The target was a serine kinase from Eubacteriales, with the sequence: MVEKTVLLGKISDVKEFVKTVSEYGCDVDLISGKYIVDAKSIMGIFSLDLSKPILMRADCAEGDPLLADIDKFIFTAD

The starting antibody Fv, numbered sequentially along its heavy (H:) and light (L:) chains, was: VH: QVQLQQSGTELVMPGASVKMSCKASGYTSTNVFFHWVKQRPGQGLEWIGSIFLGNGLTSHNEKFKGKATLTVDESSSTAYMQLSSLTSEDSAVYFCSRSVDEDFAMDYWGQGTSVTVSS VL: DIVLTQSPAILSVSPGERVSFSCRASQNVGSHLHWYQQRTNESPRLIIKYTSTLESGIPSRFSGSGSGTDFTLSINSVESEDIADYYCQQGLYDPETFGGGTKLELK

This is the structural model for those sequences.
């Protein structure tokens, strides 16, 4: 189980994120407050408050290629 | 029944701007994408951009970035498109459409707004 | 960008004939391909979504098939009301794109 924070600030970011995540078999969820949505569901993601970084939980190993492929969406505070 | 009602025909001078509207009726959800599509006389359909009613997030065709500005008024379920710095290349019919599903199929379309840029 | 190539540009048929419209995508779009009908001086109308799902109110003579990069719209027995331009579209990958269209006309 890997946790990351993602920022999806445009419609195109969501489309690309979902496309990328959907190419992998592991379960990926996005969490905002009490809401948990499947990261492979575009309409589910748009129900979240996308103005802020969103918690992602992936049922995969830390070295999984998925994590490299979504790196551009990962929000990291210093 | 869902309906998209677009604002009326525009006859404008080169260099001007125009703002058109697309009002959705017949539903209450903000889980809606509005799409804007250009069609020049005798030509096909060209996607300009999209906007989500619920939060105002947008996507634009790069060709129209800086030309078209998309906004929404959530409370009235109305989408707007402003076209700036008009030239004869902008003379066209502009359709709005909506989608509500995962594949962005445009299930309802407005009647179109005709824009003519006079010289 | 995903380019949708429609062929032929024009289909000329007699009433009652079966016709097929081709749409080819430059990249795999899975089943996320939609078809629109546009009669002269009218707005486009969604007829088939997600490759093969017939929209409510569309006659059953229309059908869709395909996957990946090759898609087909078919009309089993053309009627005069079917005279229109037909466009394929994908919206899952930005920029959203339409095919160039195929015009259906009567002989």
């Amino acid at each position: 189980m890997v946790e990351k924070t993602v920022l999806l600030g445009k419609i195109s970011d969501v489309k690309e994120f979902v496309k990328t995540v959907s190419e992998y078999g592991c379960d990926v969820d996005l969490i905002s407050g009490k809401y948990i949505v499947d990261a492979k569901s575009i309409m589910g993601i748009f129900s979240l408050d996308l103005s802020k970084p969103i918690l992602m939980r992936a049922d995969c190993a830390e070295g999984d290629p998925l994590l490299a492929d979504i790196d551009k969406f990962i929000f990291t505070a210093d | 029944q869902v309906q998209l009602q677009q604002s009326g025909t525009e006859l404008v001078m080169p260099g001007a701007s125009v703002k058109m509207s697309c009002k959705a009726s017949g539903y209450t959800s903000t889980n809606v994408f509005f799409h804007w599509v250009k069609q020049r006389p005798g030509q096909g359909l060209e996607w300009i951009g999209s906007i989500f009613l619920g939060n105002g997030l947008t996507s634009h065709n790069e060709k129209f970035k800086g030309k078209a500005t998309l906004t929404v008024d959530e409370s009235s379920s109305t989408a707007y498109m402003q076209l700036s710095s008009l030239t004869s290349e902008d003379s066209a019919v502009y359709f709005c459409s909506r989608s509500v599903d995962e594949d962005f199929a445009m299930d309802y379309w407005g009647q179109g707004t005709s824009v003519t840029v006079s010289s | 960008d995903i380019v949708l190539t429609q062929s032929p540009a024009i289909l000329s048929v007699s009433p009652g004939e079966r016709v097929s419209f081709s749409c080819r995508a430059s990249q795999n779009v899975g089943s996320h391909l939609h078809w629109y009908q546009q009669r002269t001086n009218e707005s486009p109308r969604l007829i088939i979504k997600y490759t093969s799902t017939l929209e409510s109110g569309i006659p059953s003579r229309f059908s869709g098939s395909g996957s990946g990069t090759d898609f087909t719209l078919s009309i089993n027995s053309v009627e005069s009301e079917d005279i229109a331009d037909y466009y394929c579209q994908q919206g899952l990958y930005d920029p959203e794109t339409f095919g160039g269209g195929t015009k259906l006309e009567l002989k």

All structures and binding outcomes described here came from computational prediction rather than measurement.

The first design combined H:S50->F with H:E102->D and was predicted to destabilize the complex greatly. In the starting Fv, H:S50 only grazed target I11, whereas H:E102 hydrogen-bonded to target S41 and the backbone of I42 and M43. The variant could not be placed reliably. Aspartate, one methylene shorter, may have fallen short of those partners, or phenylalanine may have crowded I11. The starting Fv remained the template, meaning the best design so far, on which the next was built.

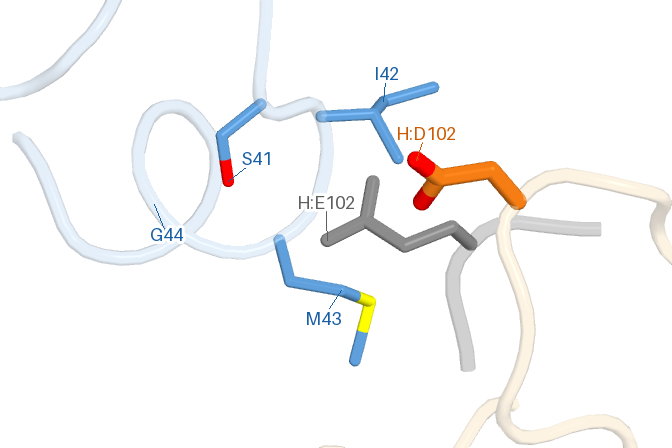
H:E102->D is shown with the old side chain in gray, the new one in orange, and target S41, I42, M43 and G44 in blue. Throughout, dashed lines are the polar contacts of just the one model drawn; only those that persist from model to model count as bonds in the text.

Next came H:T58->N with H:F104->M, a pair predicted to destabilize the complex. H:N58 kept the backbone-to-backbone hydrogen bond with target I11. H:F104 had rested against target K15 and I42, but methionine reached only K15, and H:E102 lost its hydrogen bonds to target S41 and I42. A flexible chain may have filled this space less well than a ring, although neither substitution was tested alone.

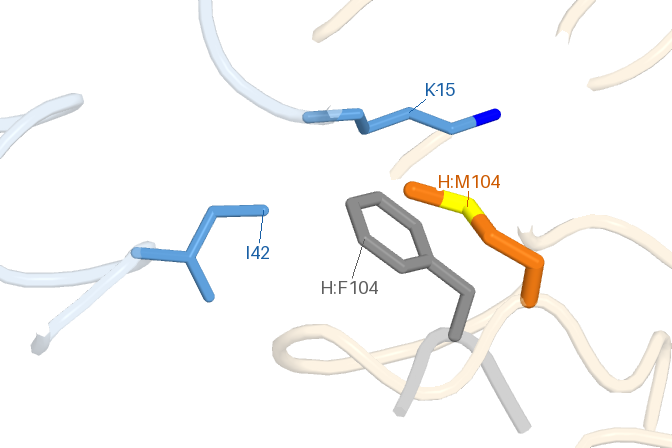
H:F104->M is shown beside target K15 and I42.

For H:F52->I together with L:L92->G, the prediction was a large destabilization. H:F52 had lain against target F46, while L:L92 had only brushed target K15. No dependable binding geometry emerged. Loss of the contact between aromatic rings was one plausible cause, and extra loop flexibility from glycine was another.

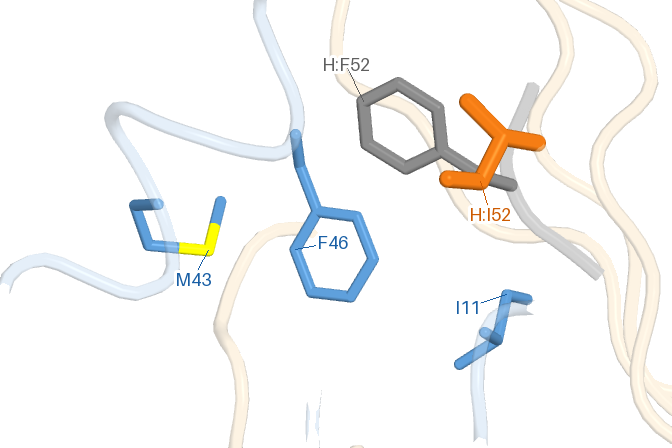
H:F52->I appears with target I11, M43 and F46.

The substitutions L:G91->T and L:L92->D were predicted to stabilize the complex, and both entered the template. L:T91 preserved the backbone hydrogen bond to target K15. Where leucine had made little contact, L:D92 formed a salt bridge and a backbone hydrogen bond with target K19. Elsewhere, H:F104 gained contact with target I11, H:S59 stopped packing against it, and H:E102 lost its hydrogen bonds to target S41 and I42. Pairing a carboxylate with lysine was a likely benefit, but its effect could not be separated from that of the threonine.

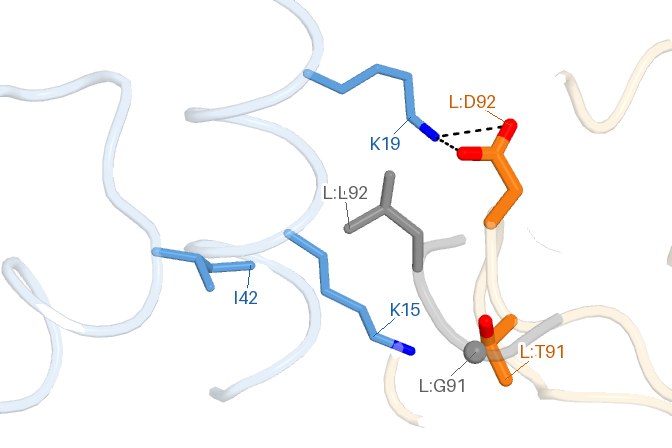
L:L92->D and L:G91->T are drawn with target K15, K19 and I42.

On this template, L:D94->P was predicted to destabilize the complex severely. The aspartate had touched target S12 and formed a salt bridge with K15, and the variant had no trustworthy placement. Proline removes the charge but also restricts the backbone, so a distorted loop may have been responsible.

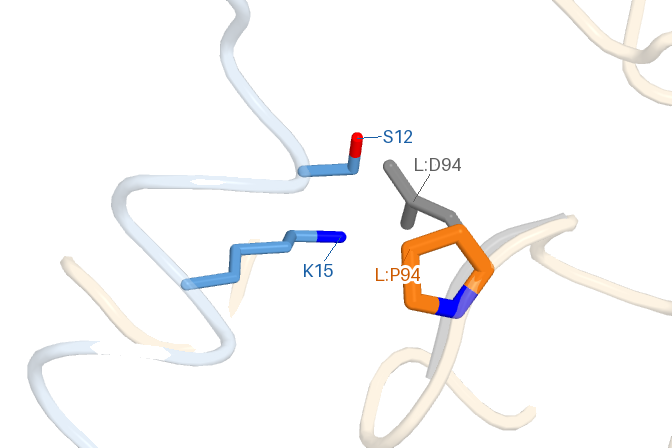
L:D94->P is overlaid on the earlier design's pose, near target S12 and K15.

Combining H:S50->F with H:S59->I gave a strong predicted destabilization. H:S50 had sat at the edge of target I11, and H:S59 had hydrogen-bonded to target S12 and the backbone of I11 and S12. The new arrangement was uncertain, but isoleucine has no hydroxyl for such bonds. Both designs containing H:F50 fared badly, which suggested limited room there without proving it.

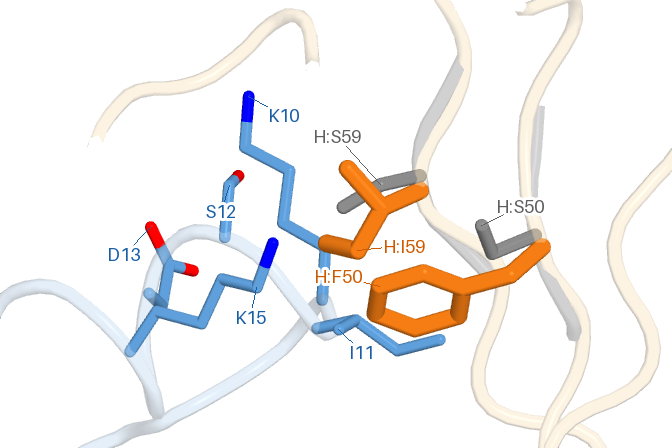
H:S59->I and H:S50->F are overlaid on the earlier design's pose, with target K10, I11, S12, D13 and K15.

A design carrying H:F33->I and L:D92->S was predicted to destabilize the complex. H:F33 had spanned a hydrophobic patch of target I11, M43 and F46, of which isoleucine reached only F46. L:S92 still hydrogen-bonded to target K19 but could not form the salt bridge. New contacts from H:N55 and H:F104 to target F46 apparently did not make up for these losses.

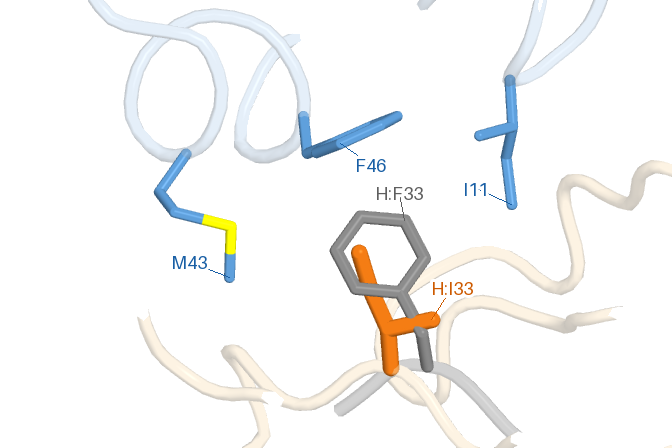
H:F33->I is shown against target I11, M43 and F46.

With H:L57->F and H:F104->P, the complex was predicted to be far less stable. H:L57 had nestled against target G9, K10, I11 and F46, and H:F104 against I11, K15 and I42. The variant's position was unresolved. The larger ring may have fitted poorly at H:57, while proline at H:104 may have cost nonpolar surface and bent the loop.

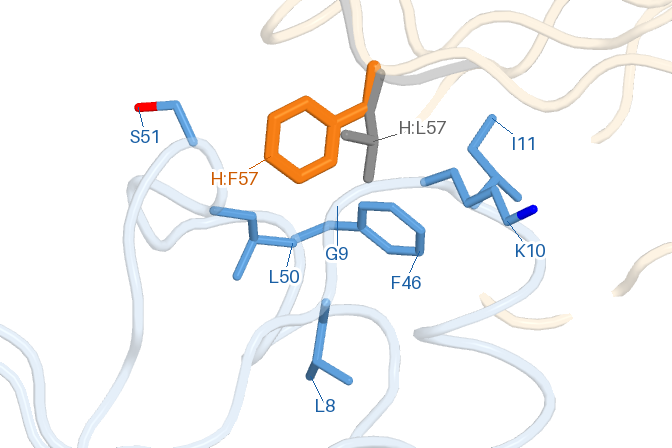
H:L57->F appears among target residues including G9, K10, I11, F46 and L50.

The pair H:T58->I and L:T91->Q left predicted stability about the same and was not carried forward. Both positions kept their backbone hydrogen bonds, to target I11 and K15 respectively, which probably explained their tolerance of new side chains. L:D94 exchanged its salt bridge with target K15 for a hydrogen bond to S12, and H:F104 lost contact with target I11, at no evident net cost.

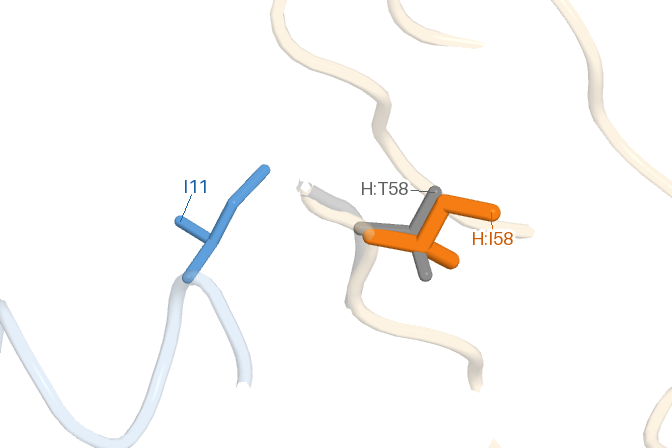
H:T58->I is drawn next to target I11.

Introducing H:F33->L and H:S59->T was predicted to destabilize the complex greatly. Leucine retained target I11 but lost M43 and F46. Threonine leaned on target I11 without making serine's hydrogen bonds, perhaps because its extra methyl group turned the hydroxyl away. H:F104 also lost contact with target I11, among other shifts. Even chemically conservative substitutions could therefore be costly together.

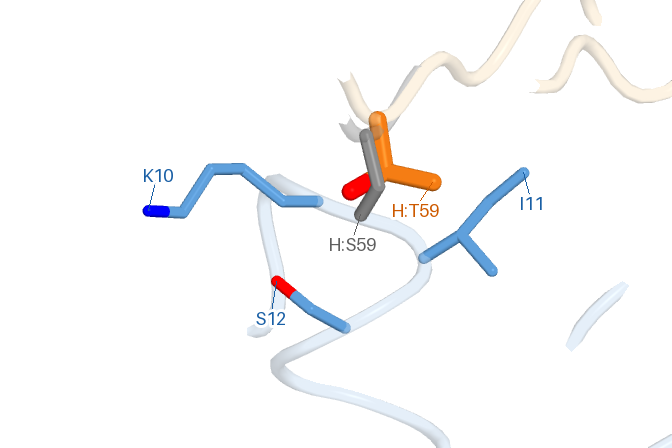
H:S59->T is shown with target K10, I11 and S12.

The next design, H:S50->G with L:Y93->F, was predicted to destabilize the complex. Glycine, like serine, hardly met target I11. L:Y93 had lain against target K19, which phenylalanine only skimmed, and H:S59 traded its hydrogen bond to the target S12 backbone for packing against I11. These modest shifts did not clearly explain the outcome.

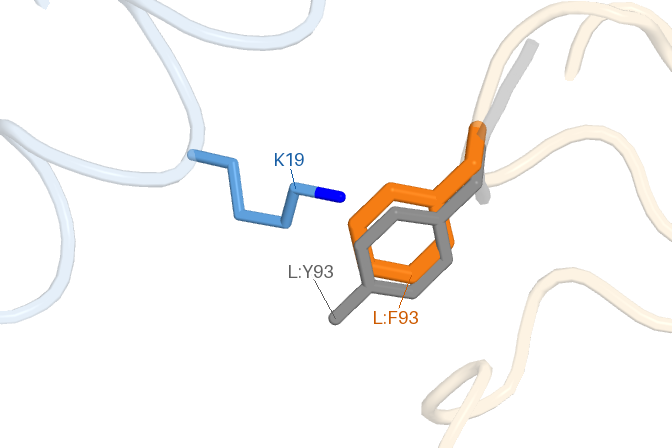
L:Y93->F appears beside target K19.

A large destabilization was predicted for H:L57->D with L:Y93->D. Leucine's close fit against target G9, K10, I11 and F46 gave way to glancing contacts, and L:D93 scarcely reached target K19 despite their opposite charges. Hydrogen bonds from H:S59 to the target S12 backbone and from the L:D92 backbone to target K19 also disappeared. A carboxylate is costly to strip of water, so it probably suited the largely nonpolar surroundings of H:57 poorly.

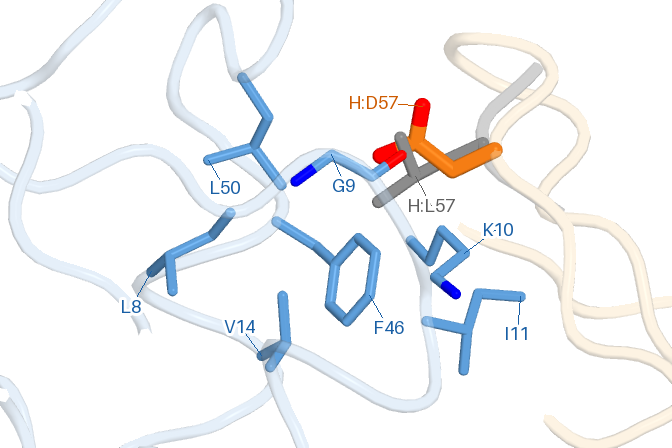
H:L57->D is shown among target residues including G9, K10, I11, F46 and L50.

Together, H:V32->I and L:Y93->L were predicted to stabilize the complex, and this design became the template. Neither residue at H:32 made a lasting target contact. L:L93 gave up tyrosine's contact with target K19, and L:D92 lost its backbone hydrogen bond to that lysine while keeping the salt bridge. The contacts did not explain the gain, although better packing within the antibody loops was a possibility.

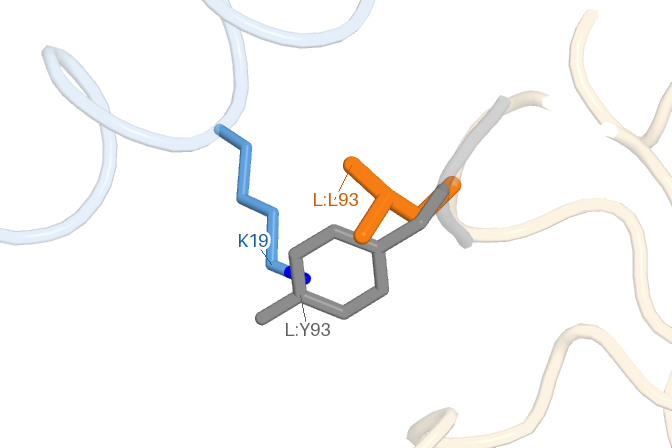
L:Y93->L is drawn with target K19.

Substituting H:T58->S and L:D92->E made no appreciable difference to predicted stability, so the template was retained. H:S58 maintained the backbone bond to target I11, and L:E92 maintained both the packing and the salt bridge with target K19. The long, flexible lysine could apparently accommodate either acid.

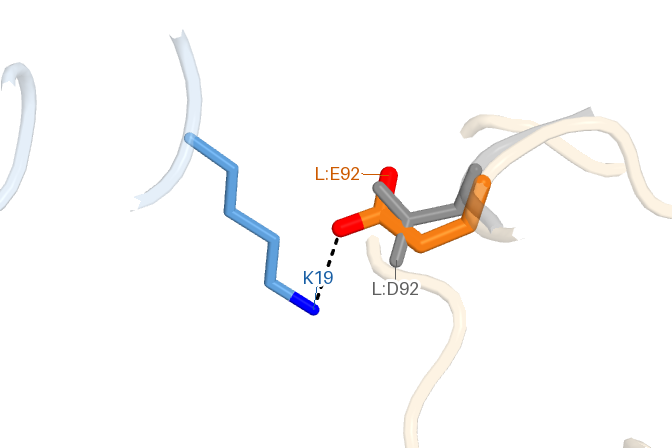
L:D92->E is shown next to target K19.

The combination of H:F33->W and L:D92->Y was predicted to destabilize the complex severely. Tryptophan still covered target I11, M43 and F46, while tyrosine lay against target K19 and made a backbone hydrogen bond but no salt bridge. The lost charge, the bulk of the indole ring, or both may have been to blame.

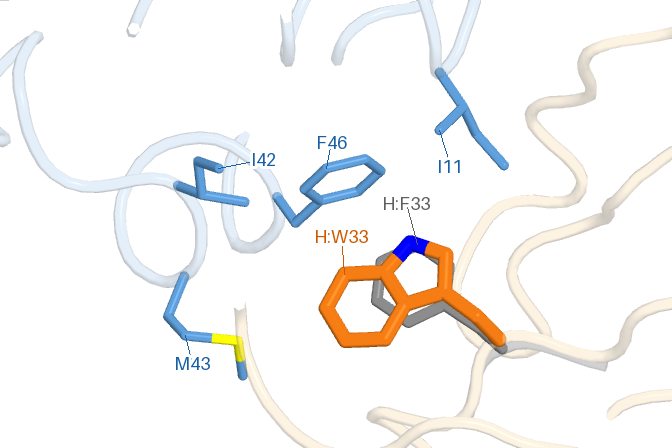
H:F33->W appears with target I11, I42, M43 and F46.

The single substitution H:N31->M was predicted to stabilize the complex and joined the template. Asparagine had made no persistent target contact, whereas methionine settled against target M43 and F46. H:L57 also gained contact with target L50. The longer, nonpolar side chain seemed to extend coverage of the hydrophobic patch already occupied by H:F33.

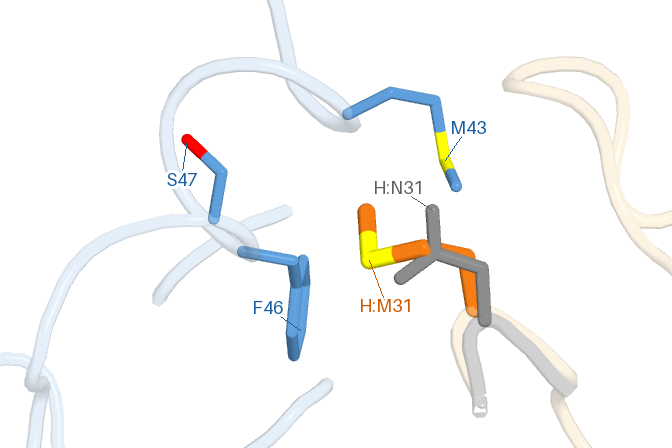
H:N31->M is shown near target M43, F46 and S47.

On its own, H:F52->V was predicted to destabilize the complex. Valine touched target I11 instead of F46, while H:L57 gained contact with target I11 and H:F104 with F46. This rearrangement apparently could not replace the aromatic contact, consistent with the earlier design containing isoleucine at H:52.

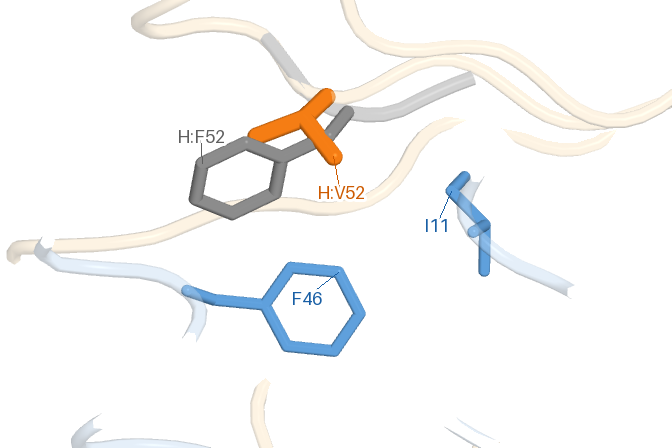
H:F52->V is drawn with target I11 and F46.

For H:F33->Y, the prediction was a large destabilization. Tyrosine met target I11, M43 and F46 just as phenylalanine had, but H:M31 lost its contact with F46. The added hydroxyl may have been awkward to bury or may have displaced the methionine. Designs with isoleucine, leucine and tryptophan here had also lost ground, suggesting a site closely matched to phenylalanine.

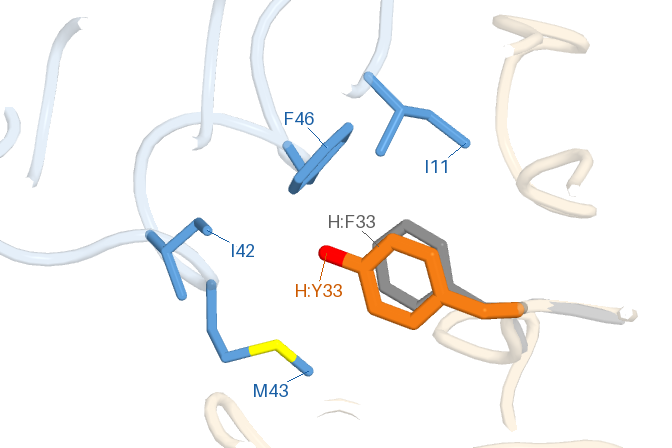
H:F33->Y is shown against target I11, I42, M43 and F46.

The best design overall carried H:N31->M, H:V32->I, L:G91->T, L:L92->D and L:Y93->L. It was predicted to form a far more stable complex than the starting Fv, with a confidently modelled interface. Its sequence was: VH: QVQLQQSGTELVMPGASVKMSCKASGYTSTMIFFHWVKQRPGQGLEWIGSIFLGNGLTSHNEKFKGKATLTVDESSSTAYMQLSSLTSEDSAVYFCSRSVDEDFAMDYWGQGTSVTVSS VL: DIVLTQSPAILSVSPGERVSFSCRASQNVGSHLHWYQQRTNESPRLIIKYTSTLESGIPSRFSGSGSGTDFTLSINSVESEDIADYYCQQTDLDPETFGGGTKLELK

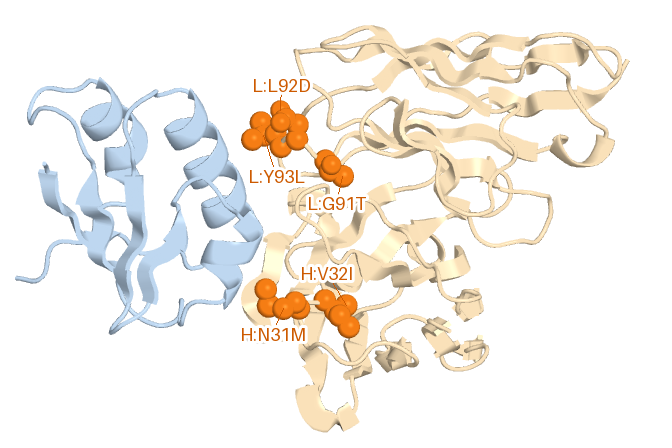
The whole final complex is shown with the target in pale blue, the binder in pale orange, and side chains that differ from the start as orange spheres.

The predictions favored a binder that covered target I11, I42, M43 and F46 with well-fitted nonpolar side chains. Single substitutions supported methionine at H:31 and phenylalanine at H:33 and H:52, while paired ones pointed less directly to leucine at H:57 and phenylalanine at H:104. Around this core, the favored design kept H:S59 hydrogen-bonded to target S12 and H:E102 to the target I42 backbone. It also offered acids to the target's lysines, with L:D94 and L:E96 facing K15 and L:D92 facing K19, where glutamate appeared to serve as well. H:58 and L:91 bonded through their backbones and tolerated several side chains, while H:I32 and L:L93 were favored as a pair for unclear reasons.

The predictions argued most directly against tyrosine at H:33, valine at H:52 and proline at L:94. With less certainty, they also discouraged resizing H:33, adding bulk at H:50 or H:59, placing charge at H:57, shortening H:E102, putting proline at H:104 and removing the negative charge at L:92.